# Shaping a minibinder for an MXAN-0049 immunity domain protein

The target is an Immunity MXAN-0049 protein domain-containing protein from an Ectothiorhodospiraceae bacterium; the sequence may be one domain of it. The site consists mostly of loops.

Target sequence: MTYYVMNGEGVYPILVIEKEPRLPGGPWYHGHKLEITVPTPLEYVLEVEDEEPDSNIKMLNNSCAKPVMHNSLLEALQSAGVDNLELFPARVTNPNTGEVHEDYQAFNVLGLVSAADLENSTLMNESDSPTLLDTDFDGLVIDEEKTMGFRLFRLAENCSAIVVSEEVKMAIEERGIPGIVFYGPGEWSG

Starting binder, 64 residues: EDELMTREDLYEILRKFRYRIKRNDIKVKDLIDWVLENSGAEDYTDMTKDDFIVLFRVYFNRKR

Co-folded model of the target and the binder:
């Protein structure tokens, strides 16, 4: 079974902008349950380029401390059997127009999985500090034997990556969700 | 596991990412300011190593 890094690309404006809610407990990238009460809805303000229309808002924003996704992407994930997300209603505001989008969810992935095939992956840096856990990739390969049956997870070797199974990828593509990119074996650098 | 960032940790991280920083024409001050703004910390030494590293990496994906 092939696994892919999933990201939101090719659509502007970038969702993560001036403000996210300030909450204790750090960024939502560590793969474990949040130990705080999350006030909802979470309020996000877009960083929009001048003259960018709201029709270019990313369906998946995995480039802020508390990532968000559009409800249509969430529906596709759930239809493929993804059940390991903590979800919180989000409101995304365009500061140029004042328009508010209430069809987004902030999410926390429950599952930090050590599934990188380090022998077959291309690494970016010559050496890593012993105090750092993350690995830089210039061509990530997932070891299918290490995915532990997860259909969606954060990669323990580099938790900025959300990894999905081929079945999840197909479910997203079948629904025609725009602006979602999948990186196959050797294609992801991060 | 909840160890706070030190100046030595920052230097190690900057050395690890030096090619990415240079290739993307990133000002280190801007990167650190962004990390602090998105963590709510007043200084990077108030952040855990894990939280700092995560936001530091997220910065490189910020403009894709």
């Amino acid at each position: 079974m092939t696994y892919y890094v999933m990201n939101g690309e090719g659509v502007y404006p970038i969702l993560v902008i001036e403000k996210e809610p300030r909450l204790p407990g750090g960024p939502w990238y560590h793969g474990h349950k949040l130990e705080i009460t999350v006030p909802t809805p979470l309020e996000y303000v877009l960083e929009v380029e001048d003259e960018e229309p709201d029709s270019n808002i990313k369906m998946l924003n995995n480039s802020c401390a508390k990532p968000v996704m559009h409800n249509s992407l969430l529906e596709a994930l759930q239809s493929a059997g993804v059940d390991n997300l903590e979800l919180f209603p989000a409101r995304v505001t365009n500061p140029n127009t004042g328009e508010v989008h209430e069809d987004y969810q902030a999410f926390n992935v429950l599952g930090l999985v050590s599934a990188a095939d380090l022998e077959n992956s291309t690494l970016m840096n010559e050496s890593d500090s012993p105090t750092l856990l993350d690995t830089d990739f210039d061509g990530l390969v997932i070891d299918e034997e290490k995915t532990m049956g997860f259909r969606l997870f954060r990669l323990a070797e580099n938790c900025s990556a959300i990894v999905v199974s081929e079945e999840v990828k197909m479910a997203i593509e079948e629904r025609g969700i725009p602006g979602i990119v999948f990186y196959g074996p050797g294609e992801w650098s991060g | 596991e909840d160890e706070l960032m030190t100046r030595e940790d920052l230097y190690e991280i900057l050395r690890k990412f030096r090619y990415r920083i240079k290739r993307n024409d990133i000002k280190v001050k801007d990167l650190i300011d962004w990390v602090l703004e998105n963590s709510g910390a007043e200084d990077y030494t108030d952040m855990t190593k894990d939280d700092f590293i995560v936001l530091f990496r997220v910065y490189f994906n910020r403009k894709r």

At the start, the binder's third helix lies against target P27, Y29, C64 and A65, and its first helix reaches target D134. All structures and binding outcomes here are computed predictions, not laboratory measurements.

## 1. N38Q/D51N/L55D

Problem: Does N38Q/D51N/L55D cost us any binding?

Solution: Yes, predicted binding falls. In helix 3, D51 hydrogen-bonds to target H30, and L55 rests on target P27 and A65. N38, in helix 2, only grazes target E20 and A65. The mutant has no reliable placement. A charge facing a nonpolar patch may be responsible, but the three changes cannot be separated.

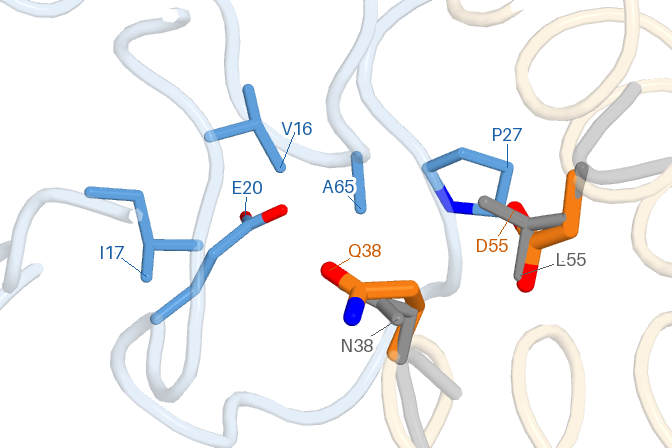
N38Q/L55D overlaid on the earlier pose near target E20, P27 and A65, with old side chains gray, new ones orange and target residues blue. In every panel, a dashed line is a polar contact in that particular model; the text follows the consensus of the predictions, so the two can differ.

## 2. D51V

Problem: With D51V, would the binder hold the target more firmly?

Solution: No, less firmly, by prediction. Valine cannot reproduce aspartate's hydrogen bond to target H30, a plausible cause, although the mutant's position is too uncertain to tell.

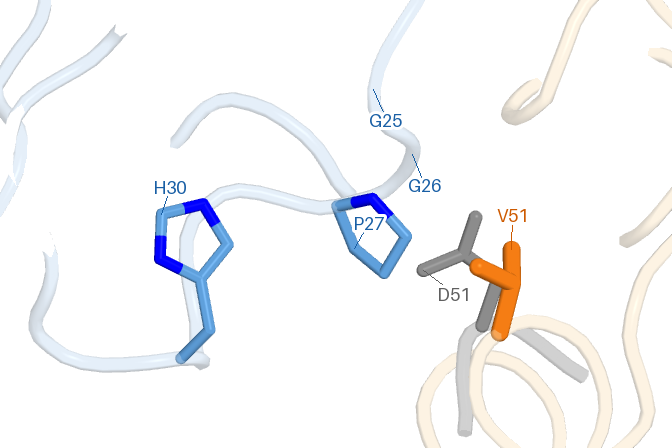
D51V beside target P27 and H30.

## 3. K16R

Problem: If K16R were the only change, would binding remain the same?

Solution: No, it is predicted to increase, and we keep K16R. In helix 1, lysine hydrogen-bonds to the backbone of target D134. Arginine instead forms salt bridges with target D134 and D136 and leans on L132. Its broad charged tip probably suits these neighboring acids.

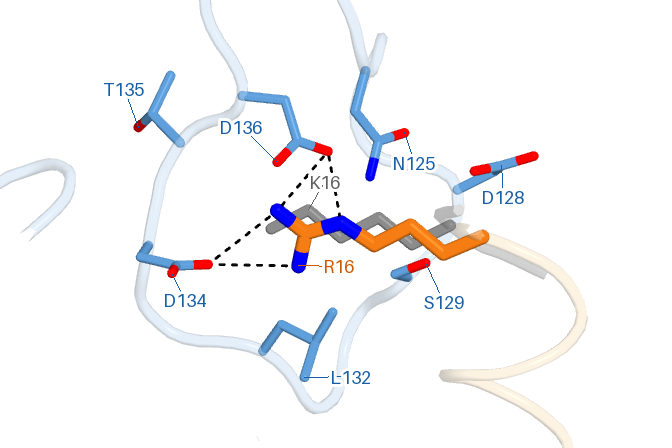
K16R near target L132, D134 and D136.

## 4. R16E

Problem: Does R16E strengthen binding?

Solution: No, modelled binding weakens. Glutamate touches target L133 and bonds through its backbone to target N125, but both of arginine's salt bridges vanish, as does binder K63's bridge to target E47. The acidic patch likely disfavors another negative charge.

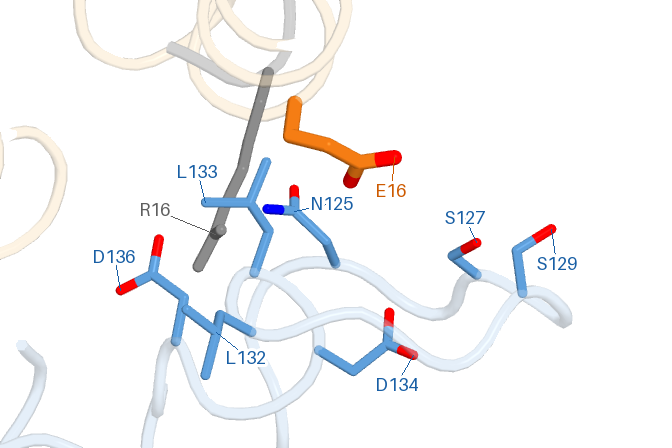
R16E near target N125, L133, D134 and D136.

## 5. R16Q/A41K/L55R

Problem: Does R16Q/A41K/L55R cost us anything?

Solution: Yes, a great deal of predicted binding is lost, and no dependable pose emerges. Glutamine lacks the charge for R16's salt bridges, while L55R puts a charge where leucine meets target P27 and A65. Loop residue A41 only brushes target R22 beforehand. Any of the three could contribute.

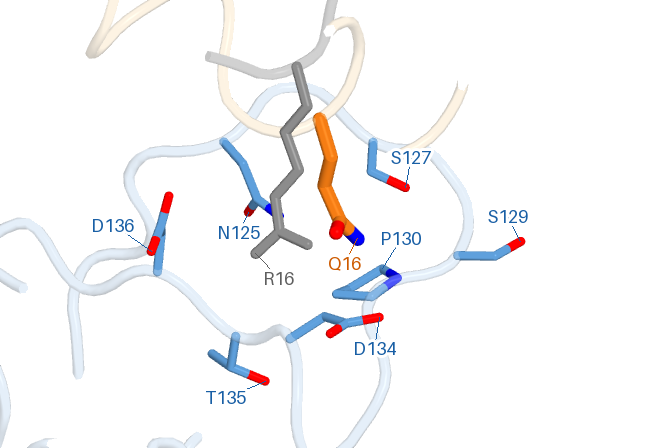
R16Q near target N125, D134 and D136.

## 6. V54W

Problem: Would V54W give a firmer hold?

Solution: No, the computed hold is far weaker. V54, in helix 3, sits against target P27 and Y29. Tryptophan is probably too bulky there, though the mutant cannot be placed with confidence.

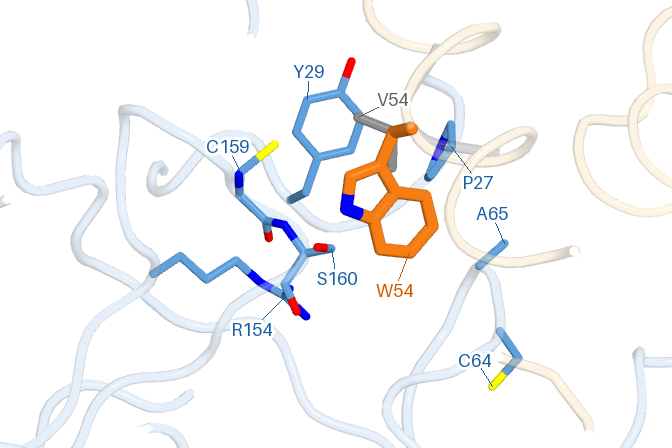
V54W near target P27, Y29 and C159.

## 7. Y11K/G40P/R57L

Problem: If only Y11K/G40P/R57L differed from the best design so far, would binding stay the same?

Solution: No, predicted binding rises, and all three changes carry forward. In helix 3, L57 keeps arginine's contact with target N158 but gives up its salt bridges to target D134 and D136. In a loop, P40 trades glycine's backbone hydrogen bond to target R22 for glancing contacts. Position 11, in helix 1, has no steady partner either way.

The binder shifts: its F17 and R20 settle against target D136, while R16 loses its bridge to that residue and moves its packing from target L132 to D134. The new seating may outweigh the lost bonds, but no single change can take the credit.

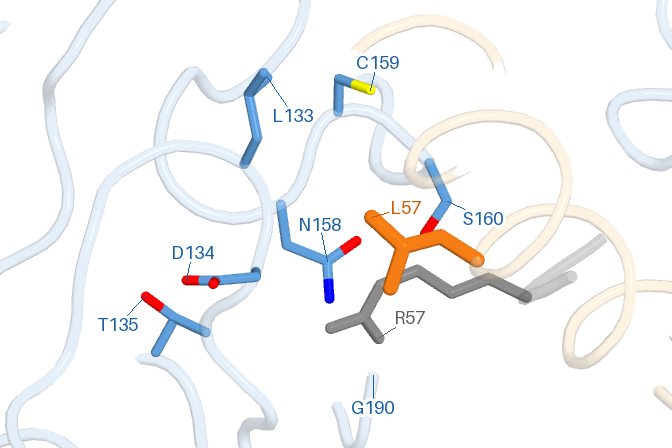
R57L near target D134 and N158.

## 8. F17H

Problem: Does F17H strengthen binding?

Solution: Yes, modelled binding strengthens, so H17 stays. Phenylalanine, in helix 1, simply lies against target D134 and D136. Histidine still rests on D134 and adds hydrogen bonds to its side chain and backbone. A polar ring seems the better partner for this acid.

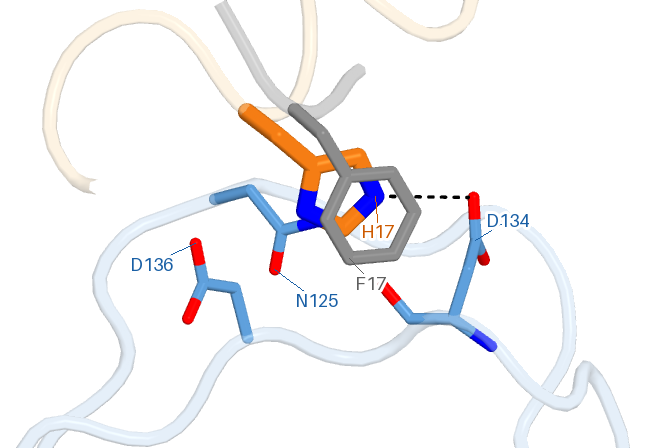
F17H near target N125, D134 and D136.

## 9. D51E

Problem: Is there a binding cost to D51E?

Solution: Yes, predicted binding drops. Glutamate keeps the charge but loses aspartate's contacts with target P27 and H30, and binder V54, L55 and V58 each lose some packing. Since valine also fares worse, both length and polarity appear to matter.

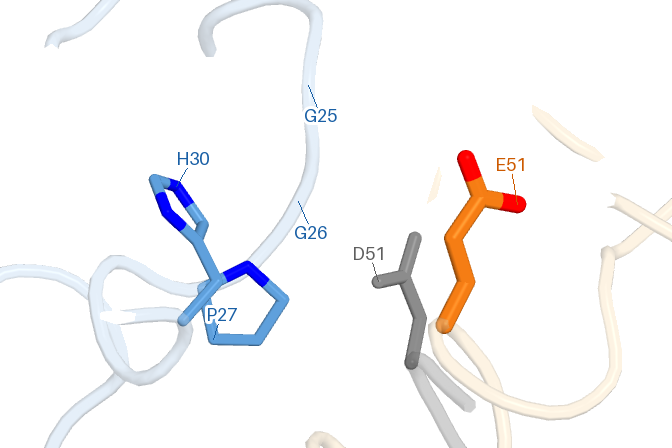
D51E beside target P27 and H30.

## 10. L55P

Problem: Would the binder grip more firmly with L55P?

Solution: No, it is expected to grip far less firmly, and its pose is unresolved. Proline removes the leucine that covers target P27 and A65. Lacking a backbone amide hydrogen, it may also distort helix 3.

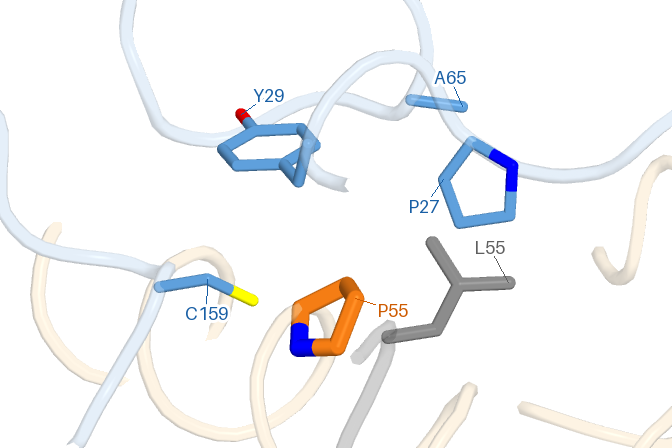
L55P overlaid on the earlier pose near target P27 and A65.

## 11. V54A

Problem: With V54A as the only difference, would binding be unchanged?

Solution: No, computed binding increases, and we keep V54A. Valine presses on target P27, Y29, H30 and C159, which alanine merely skims. Meanwhile, binder I53 gains contact with target L132, and binder V58 with target S160. A small side chain may let helix 3 seat better, which also fits the tryptophan result.

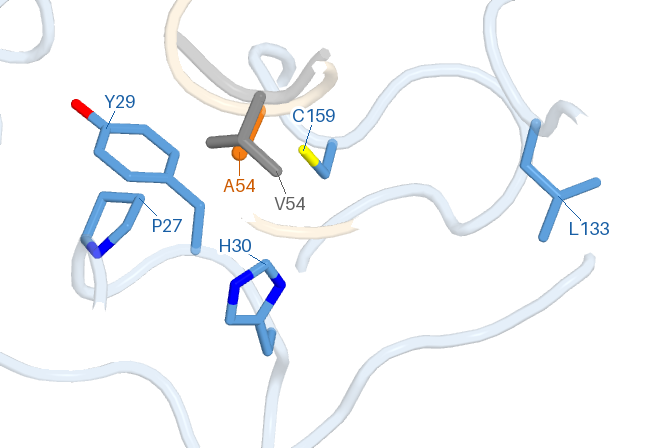
V54A near target P27, Y29, H30 and C159.

## 12. R16K

Problem: Does R16K strengthen binding in this setting?

Solution: No, predicted binding weakens. Arginine now touches target N125, hydrogen-bonds to the E126 backbone and pairs with D134. Of these partners, lysine retains only D134, suggesting that arginine's reach and hydrogen bonding matter beyond its charge.

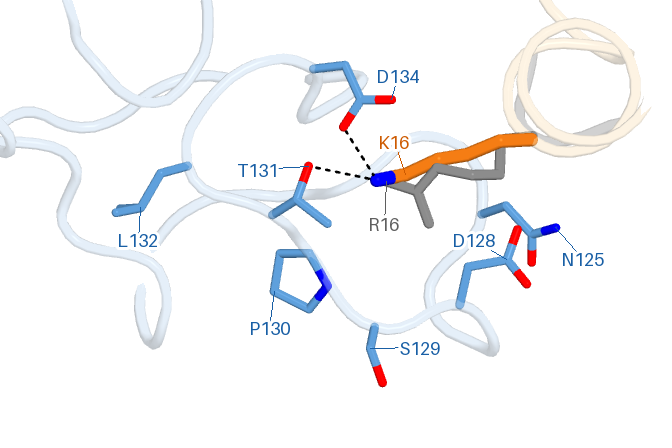
R16K near target N125 and D134.

## 13. R16P

Problem: Does R16P cost us binding?

Solution: Yes, the predicted loss is large, with no trustworthy pose. Proline cannot replace arginine's bonds to target E126 and D134, and it probably disrupts helix 1.

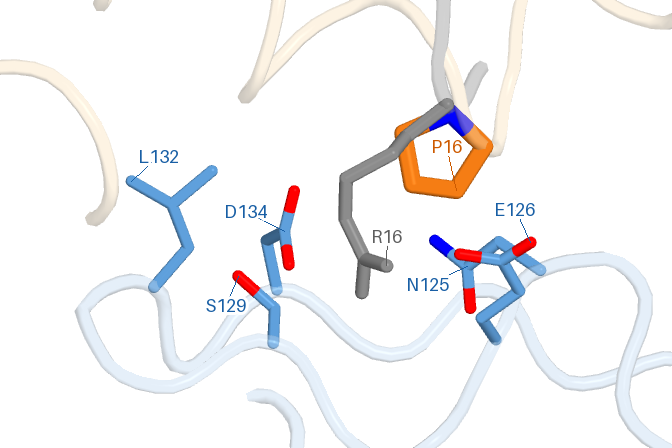
R16P overlaid on the earlier pose near target N125, E126 and D134.

## 14. L36V

Problem: Would L36V make the hold firmer?

Solution: No, the modelled hold is about as firm, so L36 stays. In helix 2, leucine scarcely reaches target R22 and valine has no steady contact, so little seems at stake.

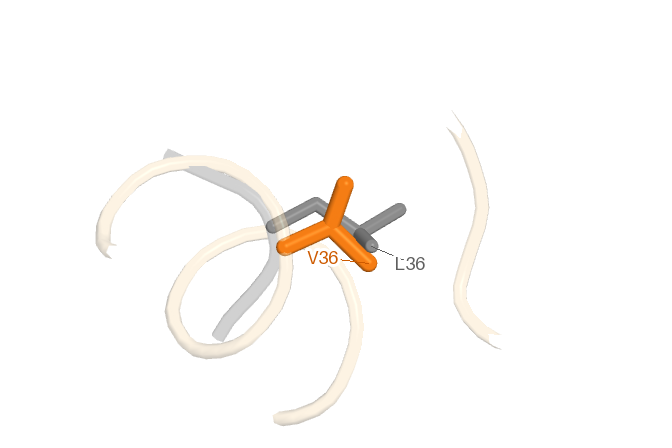
L36V, with no target residue close enough to draw.

## 15. R23K

Problem: If R23K were the only change, would binding remain the same?

Solution: Yes, predicted binding is about the same, and R23 stays. In helix 1, arginine grazes target M124, while lysine has no lasting partner. Binder R20 gains contacts with target M124, F137 and S189, without evident benefit.

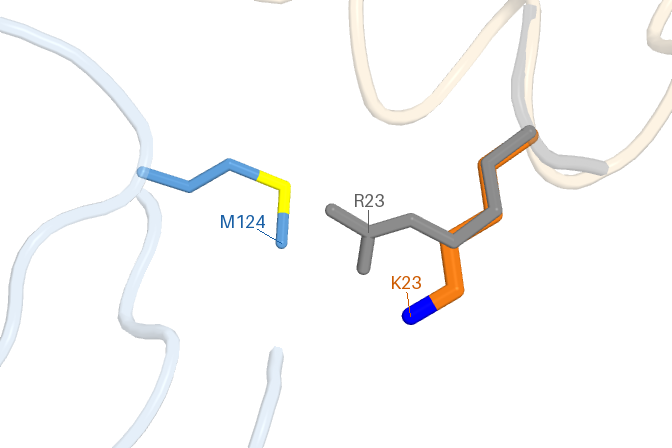
R23K near target M124.

## 16. L57F

Problem: Does L57F strengthen binding?

Solution: No, computed binding weakens. Phenylalanine adds target L133 and T135 to leucine's partners, D134 and N158. However, binder R15 and R16 exchange their contacts with target N125 and E126 for others. The larger ring may unsettle helix 1's fit.

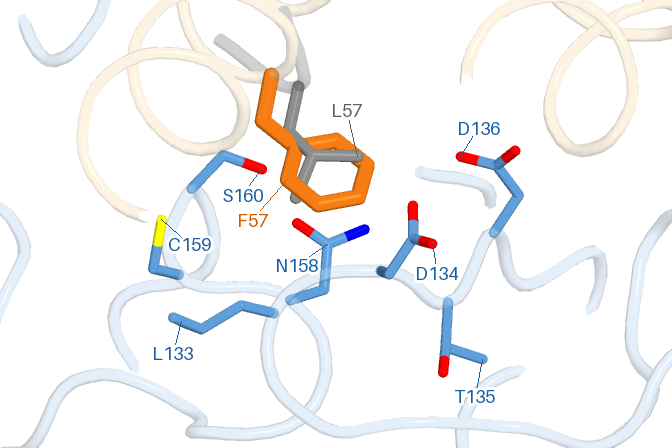
L57F near target L133, D134, T135 and N158.

## 17. E3R/L36V/M47V

Problem: Does E3R/L36V/M47V cost us anything?

Solution: Yes, predicted binding declines. Binder loop positions 3 and 47 have no steady target contact before or after, and L36V alone is roughly neutral. Binder R15 and R16 again let go of target E126, but contacts at the changed positions do not explain why.

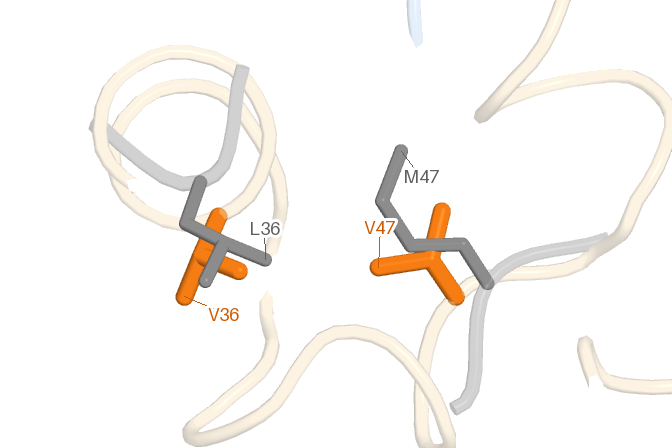
L36V/M47V, with no target residue close enough to draw.

## What this target wants

The best design overall is mutant 11, carrying Y11K/K16R/F17H/G40P/V54A/R57L. It is predicted to bind far better than the start, with a confidently modelled interface.

Final sequence: EDELMTREDLKEILRRHRYRIKRNDIKVKDLIDWVLENSPAEDYTDMTKDDFIALFLVYFNRKR

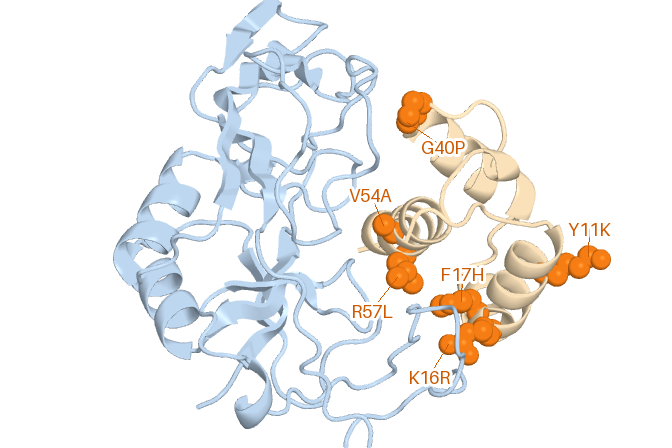
The final complex, with the target pale blue, the binder pale orange and side chains that differ from the start as orange spheres.

On binder helix 1, the predictions favor hydrogen-bond donors facing target E126, D134 and D136: arginine at 16 and histidine at 17, flanked by salt bridges from R15 and R20.

On helix 3, they favor aspartate at 51 for target H30, a small alanine at 54, and leucine at 55 against target P27 and A65. Leucine is preferred to phenylalanine at 57. Binder I53, V58, N61 and the terminal R64 also contact the target, though their alternatives are untested.

The predictions argue against proline at 16 or 55, an acid at 16, bulk at 54, and valine or glutamate at 51. Charge at 55 also looks unfavorable, although it appears only alongside other changes.